Interviewer: What surface of the target does this binder cover?

Designer: It covers a helical stretch, the face of some neighbouring strands and the loops around them, on a SLAP domain-containing protein from Bacillus taeanensis. The patch mixes hydrophobic side chains with several arginines. All the structures and binding outcomes here are computed predictions, and none comes from an experiment.

Interviewer: The target sequence is: MMKQELVYEPTWKRVLSEQDHDLIEKIFERTPPPTEGEIQFIPIRAAYNHRGDLIATALIQNSKNSSFSVYELTLIYKENGTELAKHVFTIPRLHIPPHTTMPWSFLFPKEAQDKKASLIEWELVWEPAMKG

The starting design, a minibinder of 76 residues, is: QKLSKKDEKLLKDFEKDFKKYKKENGGNPSDVLSFLASKYAPLPLSKDVIDAFLLFFKEQGYSSFEVFYYFPELLQ

The two are predicted to dock like this:
Amino acid sequence: MMKQELVYEPTWKRVLSEQDHDLIEKIFERTPPPTEGEIQFIPIRAAYNHRGDLIATALIQNSKNSSFSVYELTLIYKENGTELAKHVFTIPRLHIPPHTTMPWSFLFPKEAQDKKASLIEWELVWEPAMKG
Amino acid sequence: QKLSKKDEKLLKDFEKDFKKYKKENGGNPSDVLSFLASKYAPLPLSKDVIDAFLLFFKEQGYSSFEVFYYFPELLQ
């Protein structure tokens, strides 16, 4: 029986406010049991900043028996099946151990955005390798 | 590692700008963060200064998500 563990990247752990820590824990506790062997993104919040960047904060749920690293990872921000932004991420400081859930904020710069987002009922999907 | 004199002055200016902006424009978190990001994000911020800014916002009671959203350079 492989339970998910909630873990924070060191900077997040040091600076995360108690209110946000509690919010993340509540969302993690309410997350349905994972599908074994998958990487899933659980939405927390999305917003625009003053420069027009789209920031999507999500739990990264690694349900594999191996670590997941964010290296040249293509993420797509979608609303109602429509792709609104797409960007490639490499985040060397982020390593997600097996059966571990970690929060992260993904910034989609303005040039990576196709259409204005409503920020309601969104999802992040990743483009796996061309096999499978 | 100890803050340099340059970094100490930068943090002091940052705190002054924070207090002045709030006094003159109100304390709306997104507005305060957006203002400070516009002024300080373009500067070459050392790791020690970035850590000091993050701790300053935590001490002021800011939501970490708001800090990350409006001043994402602090997570770089």
């Amino acid at each position: 029986m492989m339970k998910q563990e909630l873990v924070y990247e060191p900077t997040w752990k040091r600076v995360l406010s108690e209110q946000d820590h509690d919010l993340i824990e509540k969302i993690f506790e309410r997350t349905p049991p994972p599908t074994e062997g998958e990487i899933q993104f659980i939405p927390i919040r999305a917003a625009y900043n003053h420069r027009g960047d789209l920031i999507a904060t999500a739990l990264i749920q690694n349900s594999k028996n191996s670590s997941f690293s964010v290296y040249e990872l293509t993420l797509i921000y979608k609303e109602n099946g429509t792709e609104l932004a797409k960007h490639v991420f490499t985040i060397p400081r982020l390593h997600i151990p097996p059966h571990t859930t970690m929060p992260w904020s993904f910034l989609f710069p303005k040039e990576a955005q196709d259409k204005k987002a409503s920020l309601i009922e969104w999802e992040l999907v990743w483009e796996p390798a061309m096999k499978g | 590692q100890k803050l340099s004199k340059k970094d100490e002055k930068l943090l002091k200016d940052f705190e002054k700008d924070f207090k002045k902006y709030k006094k003159e424009n109100g304390g709306n978190p997104s507005d305060v963060l957006s203002f400070l990001a516009s002024k300080y994000a373009p500067l070459p911020l050392s790791k020690d200064v970035i850590d000091a800014f993050l701790l300053f916002f935590k001490e002021q009671g800011y939501s970490s998500f708001e800090v990350f959203y409006y001043f994402p350079e602090l997570l770089q």

Each candidate is made from the best design so far, the parent, and compared with it. What does K58F do?

Designer: Binder Lys58, in helix 3, hydrogen bonds to the backbone of target Arg14 and rests against target Val15. With phenylalanine there, the candidate underperforms in silico. No reliable bound arrangement emerges, but a plausible cost is that the ring cannot donate that hydrogen bond.

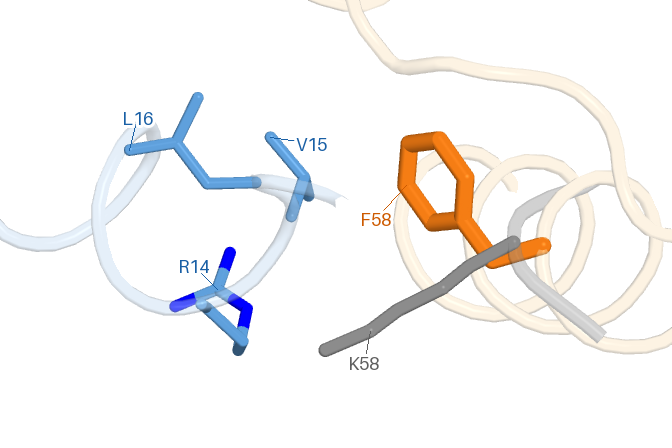
K58F beside target Arg14, Val15 and Leu16, with the old side chain gray, the new one orange and target residues blue. Only one of the repeated predictions is pictured each time, with dashes for its possible hydrogen bonds; a bond that most other predictions lack is treated as absent in the text.

Interviewer: What about Y69D, in helix 4?

Designer: Binder Tyr69 lies across the target's Arg45, Ala47 and Ile55, and hydrogen bonds to its Thr57 and the Arg45 backbone. The substitution is expected to help greatly, and this becomes the parent. Asp69 forms a salt bridge with target Arg45, while keeping contact with target Ile55 and a backbone hydrogen bond to target Asn49. Pairing with the arginine's charge appears to be worth more than covering it with a ring.

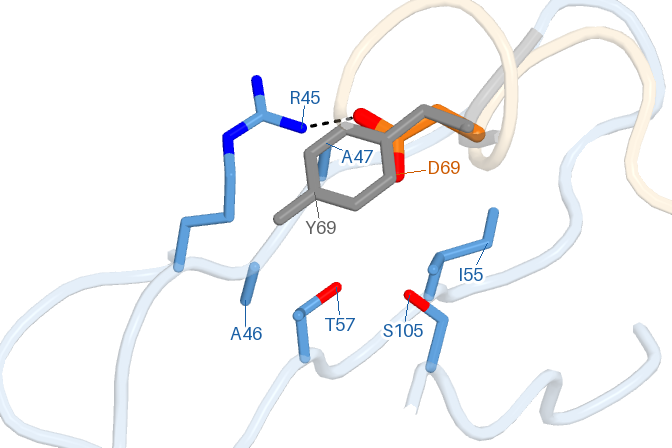
Y69D with target Arg45, Ala47, Ile55 and Thr57.

Interviewer: How does S38E/D51E fare?

Designer: Binder Ser38 grazes target His50, and binder Asp51 has a salt bridge with target Arg14. The candidate is about level in silico, so the parent stays. Glu38 leans on the histidine and Glu51 keeps the bridge, but binder Tyr70 loses contact with target Asn49. Small gains and losses may cancel.

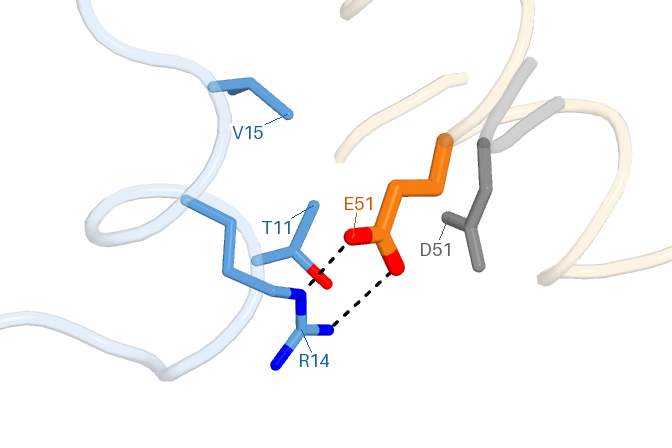
D51E near target Thr11, Arg14 and Val15.

Interviewer: And Q76R, at the binder's C terminus?

Designer: Gln76 uses its backbone to hydrogen bond to target Arg93. The substitution is expected to make little difference and is not kept. Arg76 makes the same bond, which suggests the side chain contributes little.

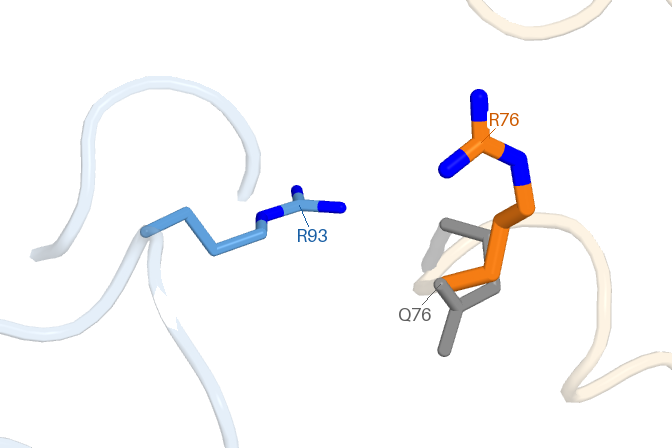
Q76R next to target Arg93.

Interviewer: What happens with K58Y/L75D?

Designer: Binder Lys58 still bonds to the backbone of target Arg14, while binder Leu75 touches target Trp12 and makes a backbone hydrogen bond to target Arg93. This candidate underperforms badly in silico, with no dependable placement on the target. Either another ring at 58 or a charge in place of a hydrophobic contact at 75 could be responsible.

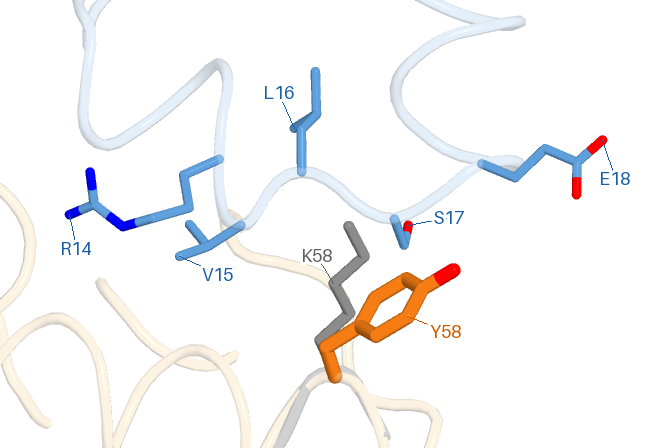
K58Y laid onto the earlier design's pose, alongside target Arg14 through Glu18.

Interviewer: What do the predictions say about E66W/L75S?

Designer: Binder Glu66 only brushes target Arg45, and binder Leu75 sits against target Trp12. The pair is expected to hurt. Trp66 gains no real contact for all its size, and Ser75 keeps the backbone bond to target Arg93 but no longer reaches Trp12. That lost packing is a possible cause, though the two effects cannot be separated.

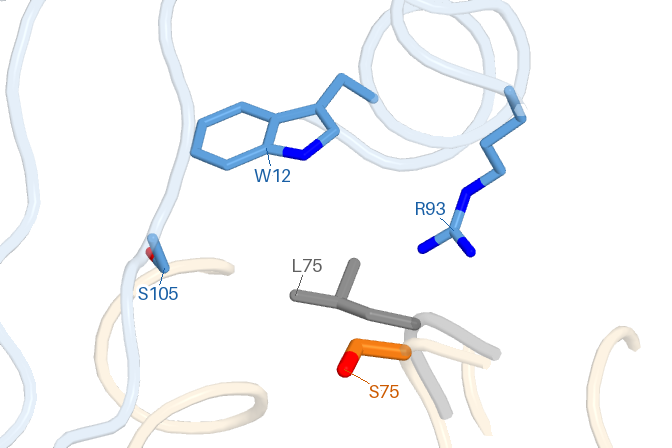
L75S with target Trp12, Arg93 and Ser105.

Interviewer: How about S34A/K58R?

Designer: Binder Ser34 touches target His50, and binder Lys58 meets target Arg14 and Val15. The candidate outperforms the parent in silico, and both substitutions carry forward. Ala34 keeps the histidine contact, while Arg58 hydrogen bonds to the backbone of target Leu16 and lies against target Ser17. Unlike the aromatic replacements, arginine remains a long, positive donor suited to backbone carbonyls. That may explain the gain, although Ala34 could contribute.

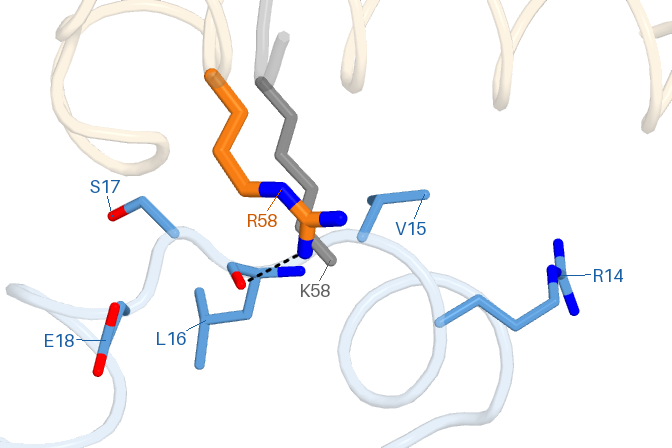
K58R along target Arg14, Val15, Leu16, Ser17 and Glu18.

Interviewer: What does L55Y do?

Designer: Binder Leu55, in helix 3, rests on target Val15. Tyrosine is expected to hurt severely. It finds no stable contact with the target, and binder Lys47 stops packing against target Arg14. The larger ring probably fits poorly where an aliphatic side chain meets the valine.

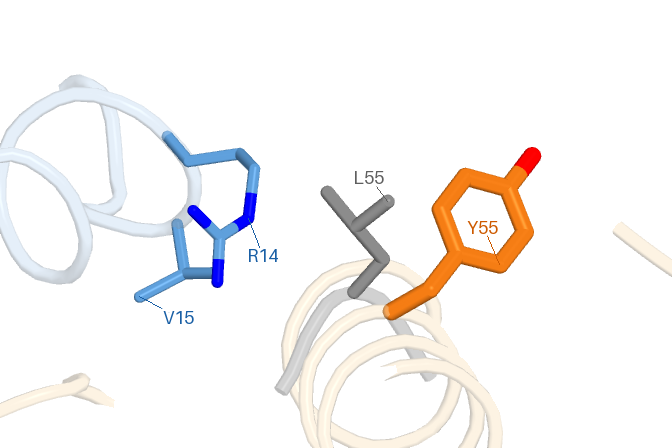
L55Y beside target Arg14 and Val15.

Interviewer: And L54Y/F65Y?

Designer: Binder Leu54 also touches target Val15. Binder Phe65 nestles among the target's Trp12, Asp20, Ile24, Ile44, Arg45 and Thr57. In silico, the candidate underperforms by a wide margin, and its position on the target is uncertain. A hydroxyl could be costly in that largely hydrophobic pocket, or the ring at 54 could crowd the valine.

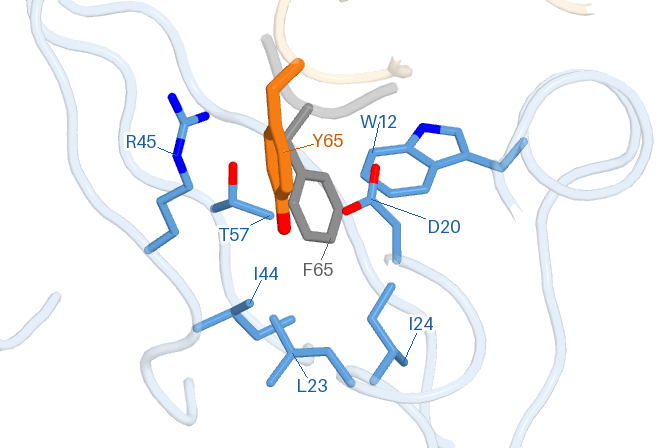
F65Y among target Trp12, Asp20, Ile24, Ile44, Arg45 and Thr57.

Interviewer: What comes of A37E/P72K?

Designer: Binder Ala37 just reaches target His50, and binder Pro72, in the loop after helix 4, sits against target Arg51 and Leu107. These substitutions are expected to hurt greatly. There is no trustworthy complex to inspect. Lysine might be repelled by Arg51, and removing proline might loosen the loop, but Glu37 may share the blame.

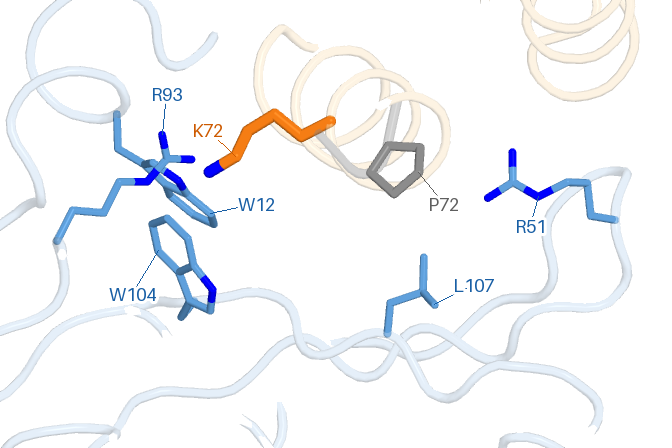
P72K laid onto the earlier design's pose, near target Arg51, Arg93, Trp104 and Leu107.

Interviewer: How does P72M/L74F compare?

Designer: Binder Pro72 has those same contacts, and the backbone of binder Leu74 hydrogen bonds to target Arg93. The candidate roughly matches the parent in silico and is set aside. Met72 moves onto target Trp104 and Ser105, while Phe74 has no lasting contact. It looks like an exchange of contacts with no net benefit.

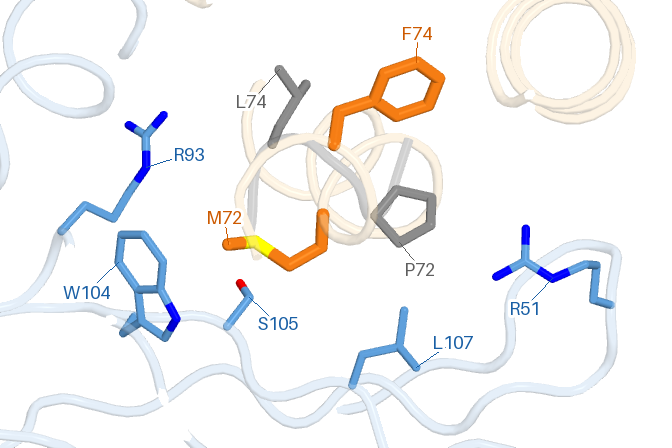
P72M/L74F with target Arg51, Arg93, Trp104, Ser105 and Leu107.

Interviewer: What about E66Q?

Designer: Binder Glu66 has only marginal contact with target Arg45. The glutamine version outperforms in silico and becomes the parent. Gln66 is just as marginal, so the contacts do not explain the gain.

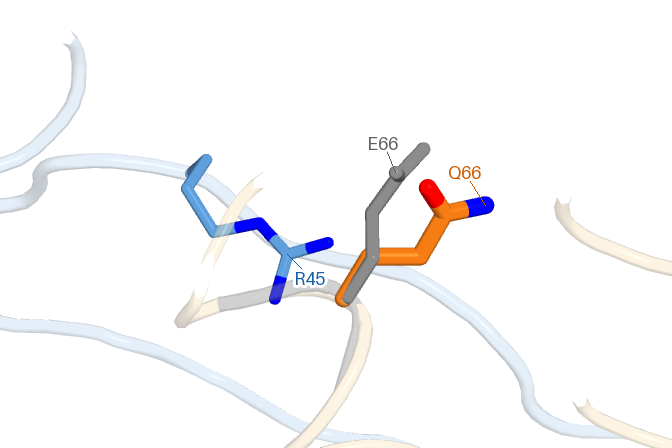
E66Q beside target Arg45.

Interviewer: And D51E by itself?

Designer: In this parent, binder Asp51 bridges to target Arg14 and also touches target Val15. Lengthening it is expected to hurt. Glu51 retains the salt bridge but loses the valine, and binder Ser64 loses a backbone hydrogen bond to target Ser17. The shorter acid may seat helix 3 better here. The earlier level result included S38E and had a different parent, so the cost may depend on context.

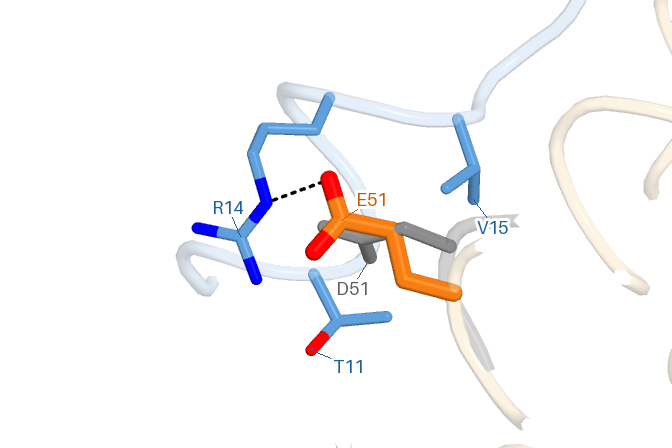
D51E with target Thr11, Arg14 and Val15.

Interviewer: What does L54Y/L75K give?

Designer: Binder Leu54 lies on target Val15, and binder Leu75 now lies on target Trp104 and Ser105. The candidate underperforms heavily in silico. Tyr54 still reaches the valine and adds target Thr11, but Lys75 has no consistent partner. Losing the hydrophobic contact at 75 is a plausible cause, though Tyr54 also appears in an earlier poor candidate.

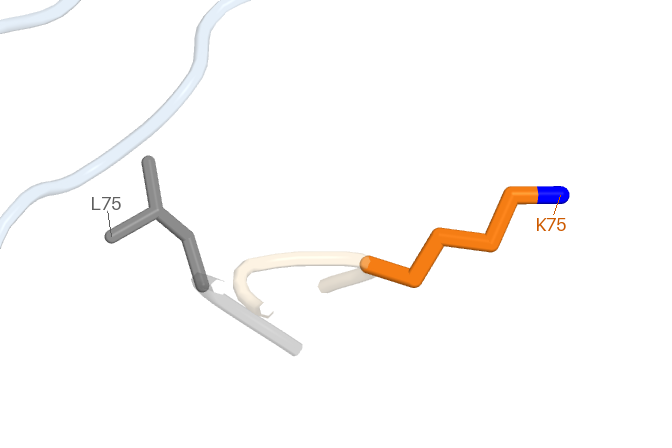
L75K with the old binder laid onto the new pose and no target residue close enough to draw.

Interviewer: How does P72M do alone?

Designer: It replaces the binder proline that meets target Arg51 and Leu107, and it is expected to hurt. Met72 again shifts to target Trp104 and Ser105. Since it brings no gain alongside L74F either, those contacts seem at best to offset the loss of proline's fit and rigidity.

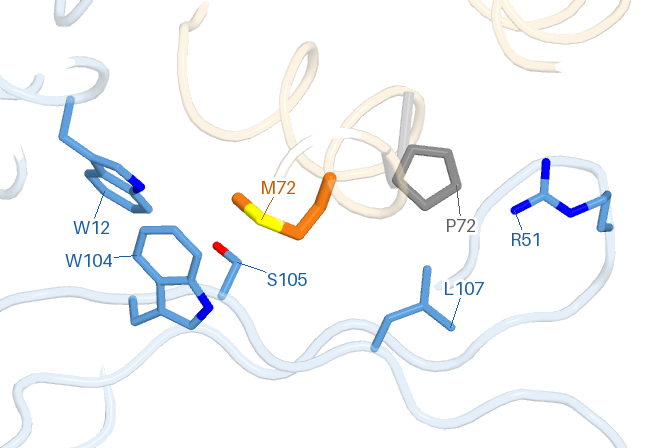
P72M near target Trp12, Arg51, Trp104, Ser105 and Leu107.

Interviewer: What about L55I/F65L?

Designer: Binder Leu55 touches target Val15, and binder Phe65 fills the pocket beside target Trp12. This candidate outperforms in silico and takes over as parent. Binder Ile55 keeps the valine contact. Leu65 holds on to target Trp12, Asp20, Arg45 and Thr57 but gives up Ile24 and Ile44. Binder Arg58 gains hydrogen bonds to the backbone of target Arg14 and Val15, and the backbone of binder Gly61 gains one to target Gln19. A smaller pocket residue may let these neighbours settle, but neither substitution can take the credit alone.

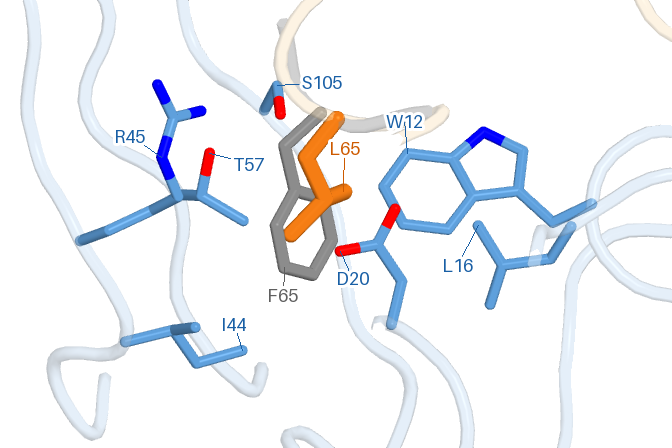
F65L among target Trp12, Leu16, Asp20, Ile44, Arg45 and Thr57.

Interviewer: And K47L/F68I?

Designer: Binder Lys47 lies against target Arg14 despite their like charges, and binder Phe68 rests on target Trp12. Together the substitutions are expected to hurt. Leu47 only skims target Arg93 and Ile68 still touches the tryptophan, while binder Asp51 and Ile55 both lose target Val15. Any relief from charge repulsion may be outweighed by poorer packing.

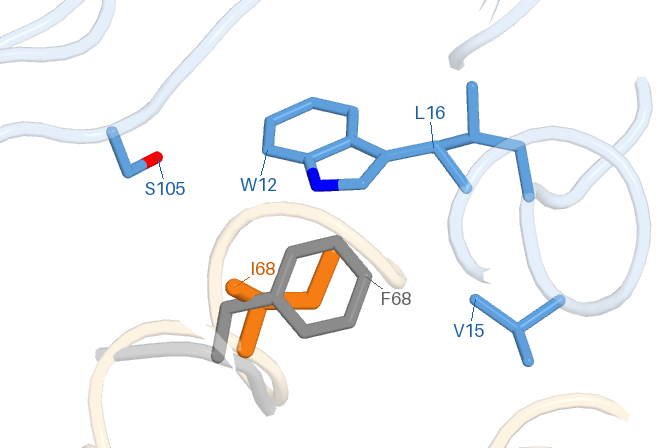
F68I with target Trp12, Val15, Leu16 and Ser105.

Interviewer: What happens with L54V/S64N?

Designer: Binder Leu54 contacts target Val15. Binder Ser64, at the start of helix 4, touches target Leu16 and hydrogen bonds with target Ser17 and Asp20. The candidate underperforms sharply in silico, and no convincing complex is predicted. Valine may be too short, or asparagine too large for serine's close approach to the target backbone.

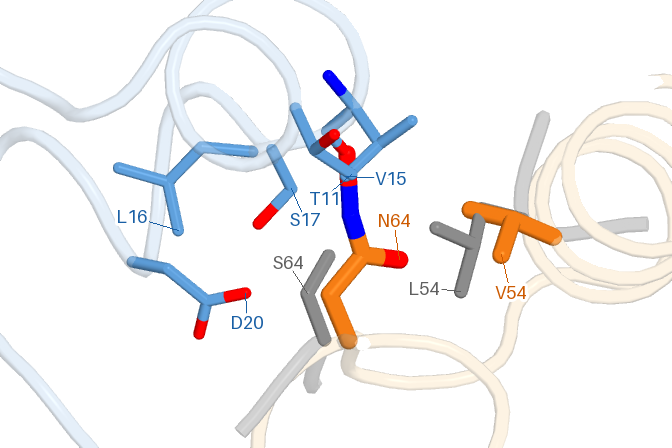
L54V/S64N beside target Thr11, Val15, Leu16, Ser17 and Asp20.

Interviewer: Which design comes out best overall?

Designer: The one carrying S34A/L55I/K58R/F65L/E66Q/Y69D. It far outperforms the starting design in silico, and its interface is predicted with confidence. Its sequence is: QKLSKKDEKLLKDFEKDFKKYKKENGGNPSDVLAFLASKYAPLPLSKDVIDAFLIFFREQGYSSLQVFDYFPELLQ

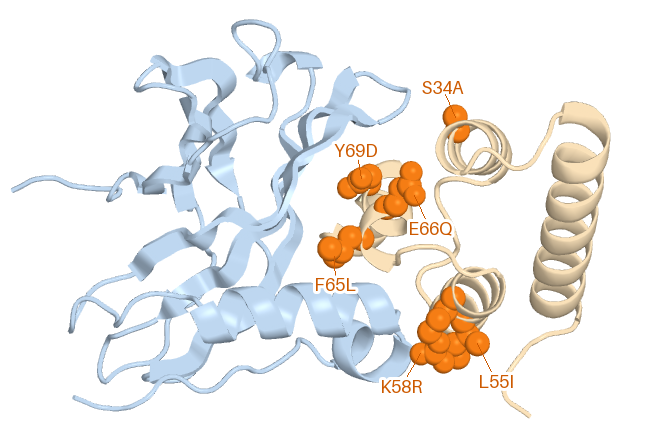
The whole final complex, with the target pale blue, the binder pale orange and side chains that differ from the start as orange spheres.

Interviewer: So what does this target want from a binder?

Designer: The predictions most clearly favor aspartate at binder position 69, paired with target Arg45. Elsewhere in helix 4, they favor hydrophobic Leu65 and Phe68 against target Trp12, a small Ser64 bonding to the target backbone, and glutamine over glutamate at 66, for reasons that are unclear.

In helix 3, they favor aliphatic side chains at 54 and 55 around target Val15, a short acid at 51 for target Arg14, and a long, positive donor such as arginine at 58. In the binder's tail, they favor proline at 72 against target Arg51 and Leu107, and leucine at 75 near target Trp104.

Aromatic rings at 55 or 58 are expected to hurt, as are D51E and P72M on their own. Candidates with tyrosine at 54 or 65, or a polar residue at 75, also underperform in silico. Those come only from paired substitutions, as do the preferences at 64 and 68, so they are less certain guides.